Mutating a minibinder against ribose 5-phosphate isomerase B

The target is ribose 5-phosphate isomerase B from Bacteria candidate phyla.

Target sequence: MLYLGADHRGFALKESLKRYLAKQGVAFEDLGAASLVPGDDYVDYGLAVAKAVANDPEAHKGVLICGSGIGMSIVANKIKGARAALVTELRQAVAARTDDDSNVLVLEADATTPDRGIEIAEKWLNTSFSGAESHQRRLDKIKELEEGSFC

Starting binder sequence: GEEYSLEDLMEMVEERSPKVKTKENIRIFNIFANIAYQAKGLNKKVLTKEDILKYYKMLEYDIDLFDEYFDIFIKYFKEYLKDKKKKQ

Structure prediction before any mutation:
Amino acid sequence: MLYLGADHRGFALKESLKRYLAKQGVAFEDLGAASLVPGDDYVDYGLAVAKAVANDPEAHKGVLICGSGIGMSIVANKIKGARAALVTELRQAVAARTDDDSNVLVLEADATTPDRGIEIAEKWLNTSFSGAESHQRRLDKIKELEEGSFC
Amino acid sequence: GEEYSLEDLMEMVEERSPKVKTKENIRIFNIFANIAYQAKGLNKKVLTKEDILKYYKMLEYDIDLFDEYFDIFIKYFKEYLKDKKKKQ
Repeated sequence: MLYLGADHRGFALKESLKRYLAKQGVAFEDLGAASLVPGDDYVDYGLAVAKAVANDPEAHKGVLICGSGIGMSIVANKIKGARAALVTELRQAVAARTDDDSNVLVLEADATTPDRGIEIAEKWLNTSFSGAESHQRRLDKIKELEEGSFC
Repeated sequence: GEEYSLEDLMEMVEERSPKVKTKENIRIFNIFANIAYQAKGLNKKVLTKEDILKYYKMLEYDIDLFDEYFDIFIKYFKEYLKDKKKKQ
């Protein structure tokens, strides 16, 4: 399942992405905001999406959007099983998938046109994890950290 | 003052990326795209500069930049409306 979330700063880009996904027949669930809510907090949507993704991190994915993308990245990465990547370039969309098996894409609304955001999301969604031993080994260390084994 | 059609504004916002893709112009376009969605959510059909300033403030954008950003965006919007008339 693909989950979407954005605060007021990311709202228009989220709506552009939703129109594209609907046109392509890609199923998604918009976890908010449903309409633009001035002054809303990205933390609420970041948490909702990251928790939904973490419920089945191999099967679920998310896209989070705020002004800079930084806050959404921080919030999502505090949730065990969520691996959020702030992506501004297509090469990063590929690497976030192939190398790091990211399951949450974060976009910077302030610097991302609708066309560019759609291009990044499409590339990210359509790129598979490599399965390479070194990549999996690093993910296993991150999982161990999330389980509190380092202290 | 001057009145701007929300229907035309939404059409431009939904169909168009900025012609000049500088970081500043991208930011300006996204700001006014969000303002358009705010106005749509409130069922406004016509916007004045005062309405747009109100929504700009509600969305907590930097007030010191409003006049510059408004002028840049309105120039793009008027160019869009001119191009639309040429296609008719």

All structures and changes in binding described here are computational predictions, and none has been checked by experiment.

Round 1 mutates glutamine 38 to leucine in the binder's second helix, and is predicted to strengthen binding. The glutamine rests against the target's Pro38, while leucine reaches both that proline and the neighbouring Leu36. A nonpolar side chain probably suits this greasy stretch of loop better than an amide. Binder Leu59 also gains a backbone hydrogen bond to target Arg9. This design becomes the reference for the next round.

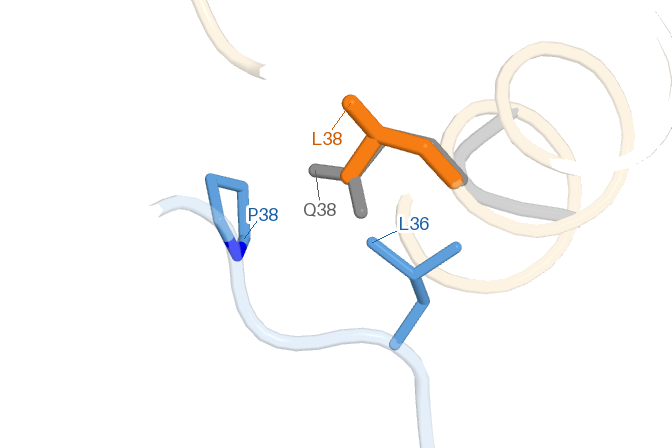
Glutamine 38 to leucine beside target Leu36 and Pro38, with the old side chain in gray, the new one in orange and the target's residues in blue. Here and below, any dashes link polar atoms that lie close in one sampled model; the discussion ignores those that don't recur across predictions.

Round 2 changes arginine 27 to leucine and glycine 41 to glutamine, both in the second helix, and the modelled interface improves. Arg27 only grazes target Asp110, whereas leucine lies against it and the two backbones form a hydrogen bond. Glycine has no lasting contact, but Gln41 reaches target Leu36 and hydrogen-bonds to its backbone. Elsewhere, binder Asn30 gains a bond to Asp110 and Leu59 loses its bond to Arg9. Either mutation could be responsible, and both enter the reference.

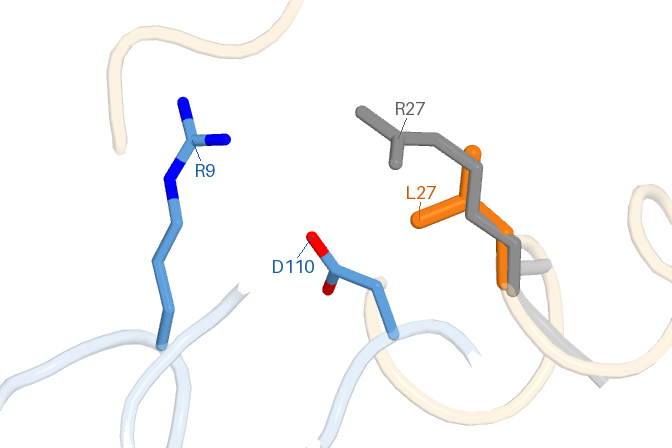
Arginine 27 to leucine, with target Arg9 and Asp110.

Round 3 combines arginine 16 to glutamate, in the loop after the first helix, with leucine 59 to phenylalanine, in the third helix. The result is a large predicted loss. Position 16 gives up only a faint contact with target Pro114. Phe59 stays against target His8 but trades Pro38 for Leu36, and binder Asn30 loses its bond to the backbone of target Arg9. The ring may be too bulky here, though the charge reversal could also contribute. Neither mutation is kept.

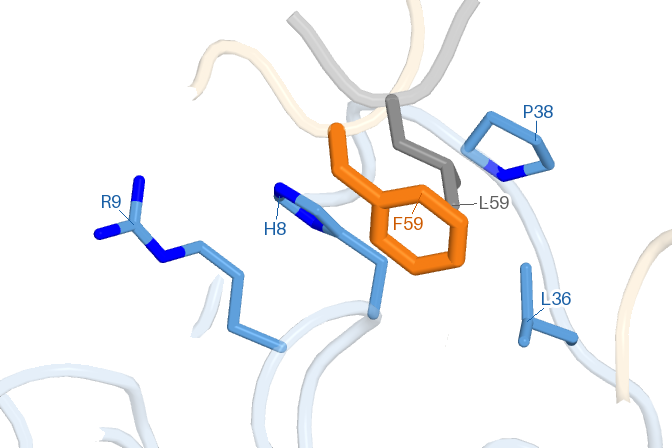
Leucine 59 to phenylalanine, with target His8, Arg9, Leu36 and Pro38.

In round 4, isoleucine 26 to aspartate, in the second helix, is predicted to weaken binding. Isoleucine covers target Ala111, Thr112 and Thr113, and aspartate loses Thr112. Placing a negative charge against this loop, close to target Asp110, is a likely cost, even though binder Phe29 gains contact with target Pro114. Isoleucine stays.

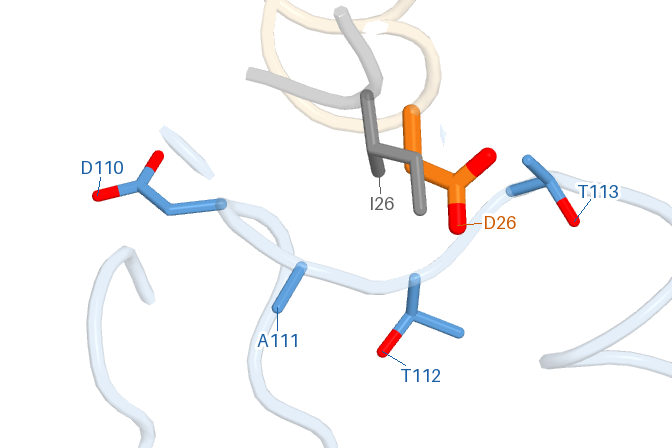
Isoleucine 26 to aspartate, with target Asp110, Ala111, Thr112 and Thr113.

Round 5 pairs glutamine 41 to histidine with glutamate 60 to tryptophan, in the loop after the third helix, and the modelled interface deteriorates. His41 touches target Ser35 but gives up the glutamine's contact and hydrogen bond with Leu36. Position 60 bonds to target Arg9 through its backbone, which tryptophan preserves without adding anything. The contacts point toward position 41, but cannot exclude a cost from removing a negative charge near Arg9. Both are discarded.

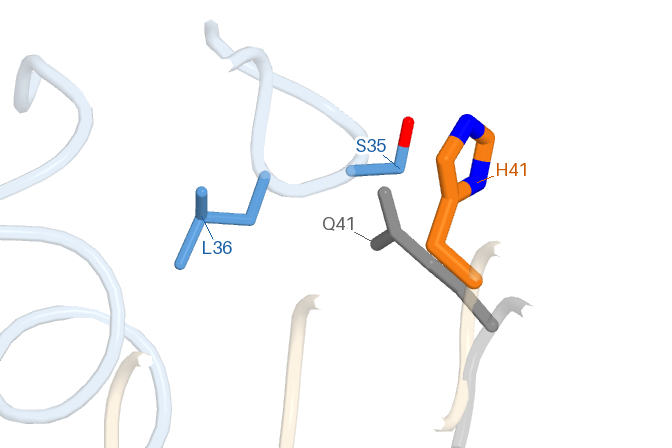
Glutamine 41 to histidine, with target Ser35 and Leu36.

Round 6 mutates asparagine 30 to glutamate and asparagine 34 to leucine in the second helix, for a predicted loss. In the reference, Asn30 hydrogen-bonds to target Asp110 and the backbone of Arg9, and Asn34 to the backbone of His8, Arg9 and Ala12. Glu30 retains only contact with Ala109, while Leu34 lies against Arg9, Ala12 and Leu36. Nonpolar contact apparently cannot make up for leaving these polar groups without their partners, and the asparagines remain.

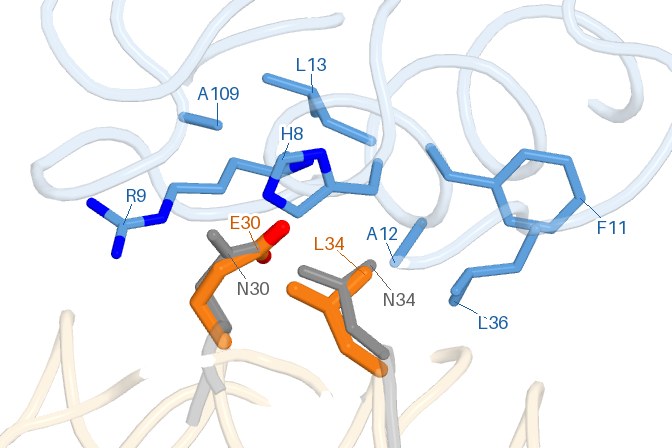
Asparagine 30 to glutamate and asparagine 34 to leucine, with target residues including His8, Arg9, Ala12, Leu36 and Ala109.

Round 7 tries asparagine 30 to alanine and asparagine 34 to aspartate, which is predicted to weaken binding greatly. Ala30 hardly reaches target Ala109, and Asp34 keeps only the contact with Leu36. Aspartate has the shape of asparagine but cannot donate hydrogen bonds to backbone carbonyls, which may explain why it is no substitute. Binder Glu60 also loses its bond to Arg9. The pair is dropped, with the share of each mutation unresolved.

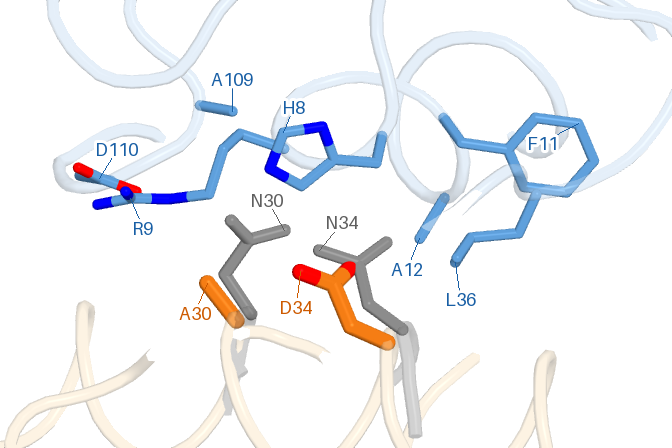
Asparagine 30 to alanine and asparagine 34 to aspartate, with target residues including His8, Arg9, Ala12, Leu36, Ala109 and Asp110.

Round 8 changes tyrosine 37 to aspartate in the second helix, and the modelled interface deteriorates sharply. The tyrosine lies across Phe11, Ala12 and Glu15 of a target helix and hydrogen-bonds to Arg19. Aspartate merely brushes Ala12 and Leu36. Binder Glu14 also loses its salt bridge to Arg19, and Asn30 shifts its backbone bonding from Arg9 to the loop around Asp110, suggesting that the ring helps seat the whole binder. Tyrosine is retained.

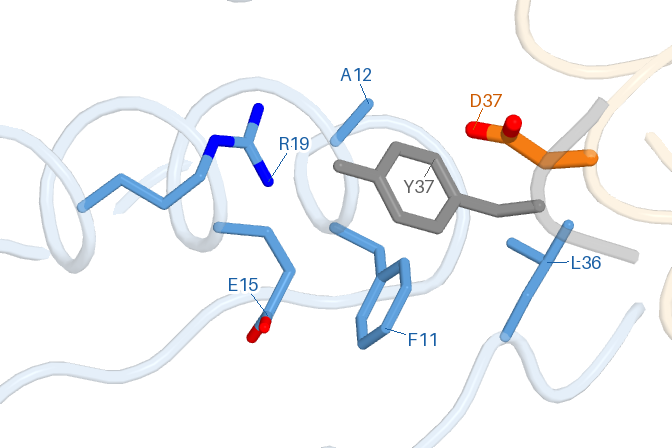
Tyrosine 37 to aspartate, with target Phe11, Ala12, Glu15, Arg19 and Leu36.

In round 9, isoleucine 26 to proline leaves predicted binding about the same. Proline covers target Ala111, Thr112 and Thr113 as isoleucine does, and binder Phe29 gains contact with Pro114. A compact, uncharged residue seems sufficient here, but the reference does not change.

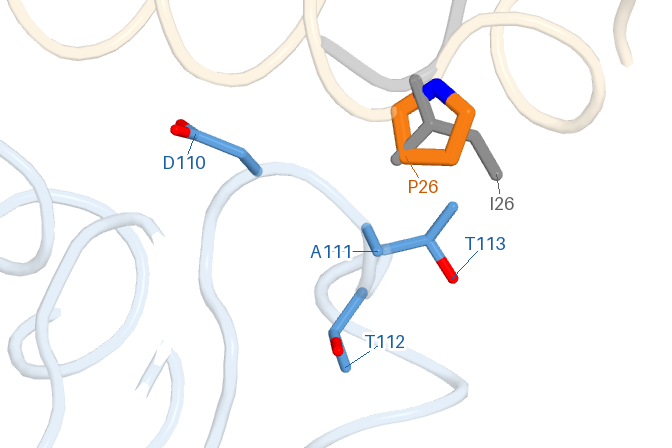
Isoleucine 26 to proline, with target Asp110, Ala111, Thr112 and Thr113.

Round 10, methionine 58 to valine in the third helix, brings no clear predicted gain or loss. Valine sits against target Pro38, which methionine only skims in the reference. That extra contact appears to matter little, and methionine stays.

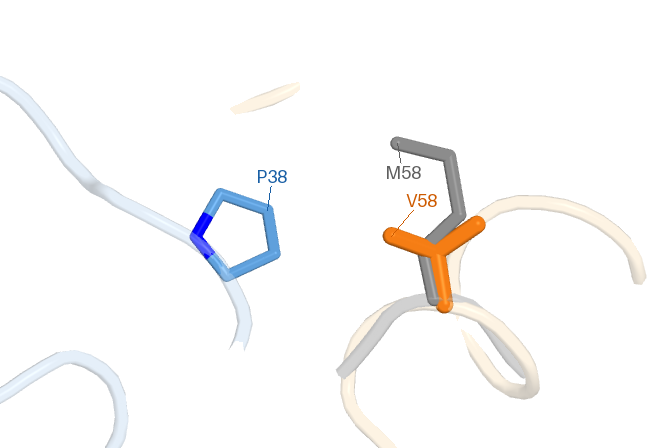
Methionine 58 to valine, with target Pro38.

Round 11 combines tyrosine 37 to lysine with leucine 59 to histidine, giving a large predicted loss. Lysine still touches target Phe11 and Ala12, but loses Glu15 and brings a positive charge close to Arg19, where tyrosine offers a hydrogen bond. His59, like Phe59, stays on His8 and exchanges Pro38 for Leu36. Charge repulsion and a poorer fit at position 59 are both plausible causes, and neither mutation is carried forward.

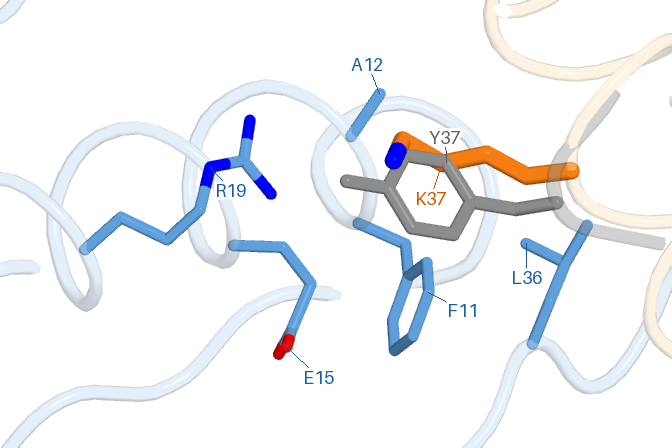
Tyrosine 37 to lysine, with target Phe11, Ala12, Glu15, Arg19 and Leu36.

Round 12 mutates alanine 33 to lysine and glutamine 41 to methionine, both in the second helix, and is predicted to weaken binding substantially. Lys33 presses against target Ala12, which alanine scarcely touches. Met41 cannot make the glutamine's hydrogen bond and only skims Ser35, Leu36 and Pro38. The Glu14 salt bridge to target Arg19 and the Asn30 bond to target Arg9 also disappear, perhaps because the long lysine crowds the helix out of place. Both mutations are set aside.

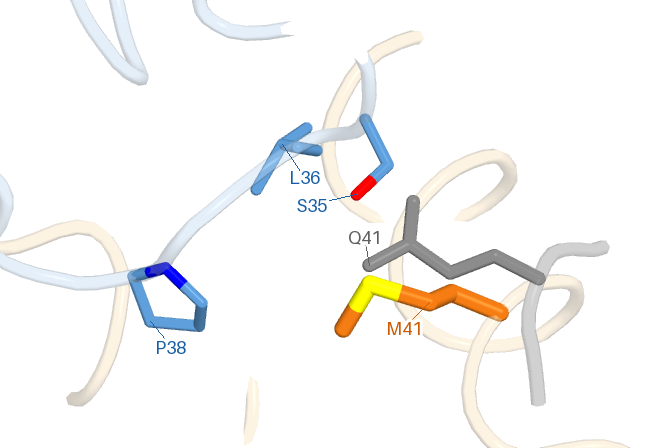
Glutamine 41 to methionine, with target Ser35, Leu36 and Pro38.

With leucine 59 to arginine in round 13, the modelled interface deteriorates markedly. Arginine gains a hydrogen bond to the backbone of target His8, yet it too leaves Pro38 for Leu36. This single mutation shows that a change at position 59 can be costly by itself. Since phenylalanine and histidine shift in the same way, the likely advantage of leucine is its fit between His8 and Pro38, and it is kept.

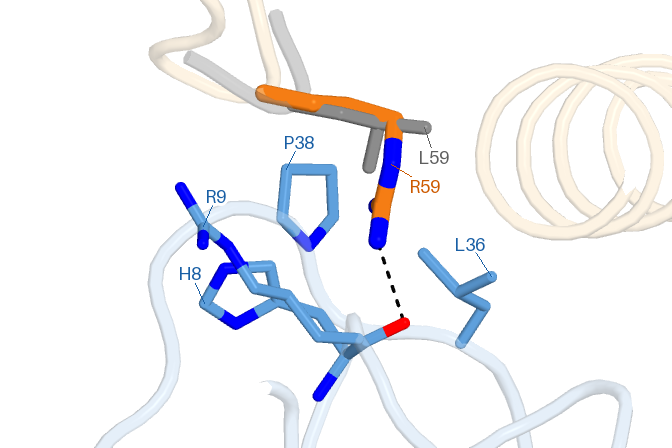
Leucine 59 to arginine, with target His8, Arg9, Leu36 and Pro38.

Round 14 changes tyrosine 37 to phenylalanine, and predicted binding is essentially unchanged. The ring still covers target Phe11, Ala12 and Glu15, while the hydrogen bond to Arg19 goes with the hydroxyl. Set beside aspartate and lysine, this suggests that the aromatic ring supplies most of the residue's value. The reference keeps tyrosine.

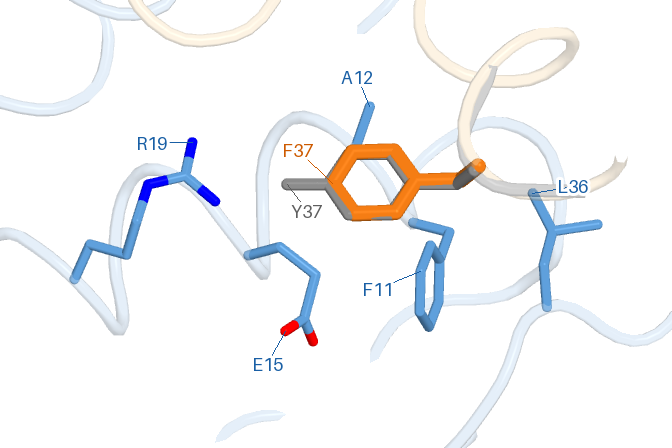
Tyrosine 37 to phenylalanine, with target Phe11, Ala12, Glu15, Arg19 and Leu36.

Round 15 mutates isoleucine 26 to threonine, for a predicted gain. Threonine touches the same target residues, Ala111, Thr112 and Thr113, so its own contacts do not explain the result. The difference appears at Ser17, in the loop after the binder's first helix, which now lies against target Asp115 and hydrogen-bonds to its side chain and backbone. Threonine may let that loop settle closer while avoiding the charge that aspartate brings. This design becomes the reference.

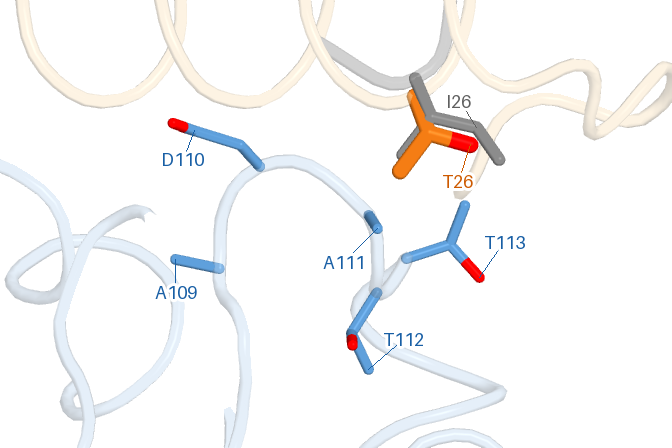
Isoleucine 26 to threonine, with target Ala109, Asp110, Ala111, Thr112 and Thr113.

Round 16 tests tyrosine 37 to aspartate in this new background, and the predicted loss is again large. Aspartate makes only glancing contact with target Phe11, Ala12 and Leu36, and has no bond to Arg19. Binder Ser17 also loses its hydrogen bonds to Asp115, so the effect of removing the ring seems to spread across the interface. Tyrosine stays.

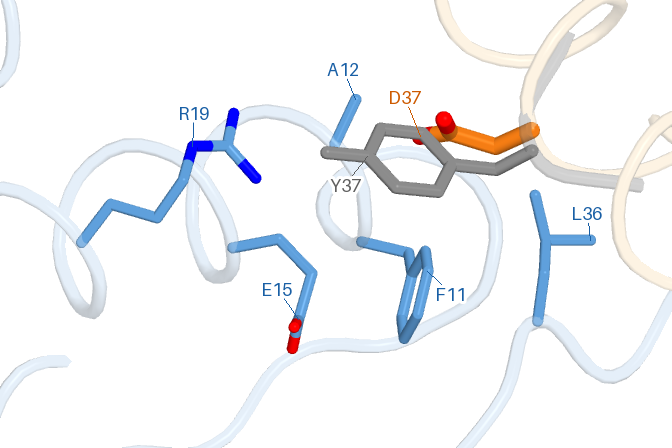
Tyrosine 37 to aspartate in the Thr26 design, with target Phe11, Ala12, Glu15, Arg19 and Leu36.

Round 17 pairs glutamate 14 to glutamine, in the first helix, with phenylalanine 29 to glutamate, in the second, and is predicted to weaken binding. Gln14 still touches target Arg19 but lacks the charge for a salt bridge, and Glu29 gives up the ring's contact with Pro114. At target Asp115, binder Arg16 gains a salt bridge as binder Lys21 loses one. Either mutation could account for the outcome, and neither is adopted.

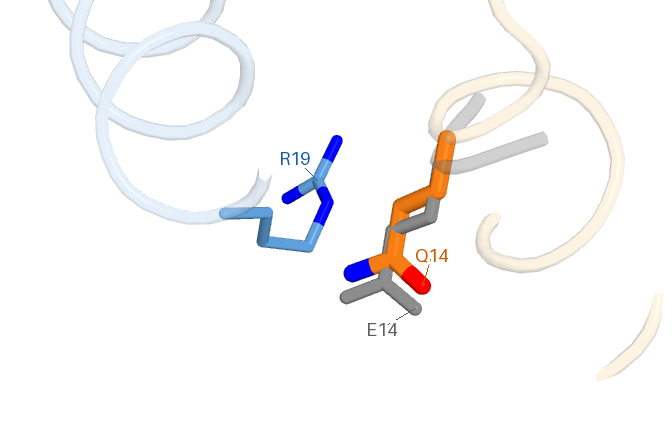
Glutamate 14 to glutamine, with target Arg19.

Round 18 changes lysine 21 to glutamate, in the loop before the second helix, and leucine 38 to proline. The modelled interface deteriorates severely. Glu21 still touches target Thr113 but replaces the salt bridge to Asp115 with a like charge. The binder's new proline contacts target Leu36 instead of target Pro38, and may distort its own helix because it cannot donate a backbone hydrogen bond. The two effects cannot be separated, and the reference stands.

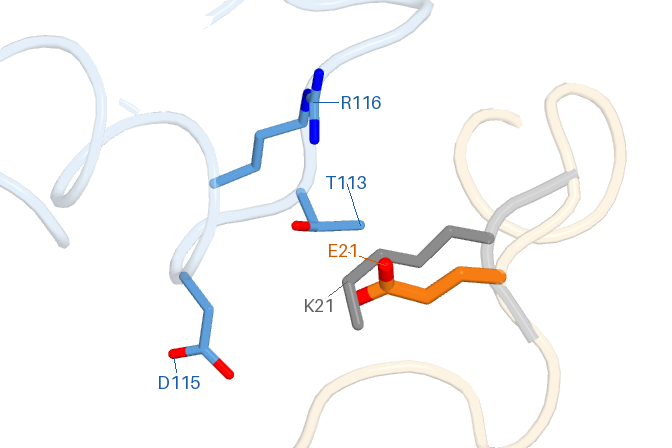
Lysine 21 to glutamate, with target Thr113, Asp115 and Arg116.

The best design is the one from round 15, carrying isoleucine 26 to threonine, arginine 27 to leucine, glutamine 38 to leucine and glycine 41 to glutamine. It is predicted to bind far more strongly than the starting design, and its interface is modelled with confidence.

Final binder sequence: GEEYSLEDLMEMVEERSPKVKTKENTLIFNIFANIAYLAKQLNKKVLTKEDILKYYKMLEYDIDLFDEYFDIFIKYFKEYLKDKKKKQ

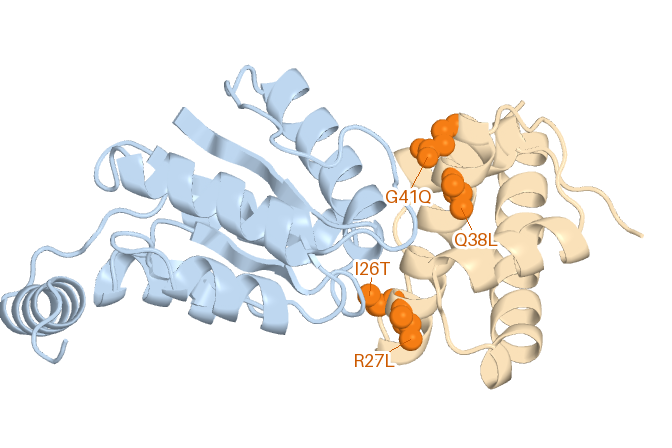
The final complex, with the target in pale blue, the binder in pale orange and the side chains that differ from the start as orange spheres.

Against this target, the predictions favor an interface carried mainly by the binder's second helix. Position 37 needs an aromatic ring over target Phe11, Ala12 and Glu15, and tyrosine and phenylalanine serve about equally. Asparagines at 30 and 34, tested only together, supply hydrogen bonds to the target backbone around Arg9. Leucines at 38 and 59 suit the surface around target Pro38, and a small, uncharged threonine at 26 suits the loop from Ala111 to Thr113. With less certainty, since they were changed only in pairs, the predictions also favor binder Leu27 by target Asp110, Phe29 by Pro114, Gln41 by Leu36, and the complementary charges of Glu14 facing Arg19 and Lys21 facing Asp115. They argue against aspartate at 26 or 37 and arginine at 59 and, more tentatively, against rings at 59, lysine at 33 or 37, and proline at 38.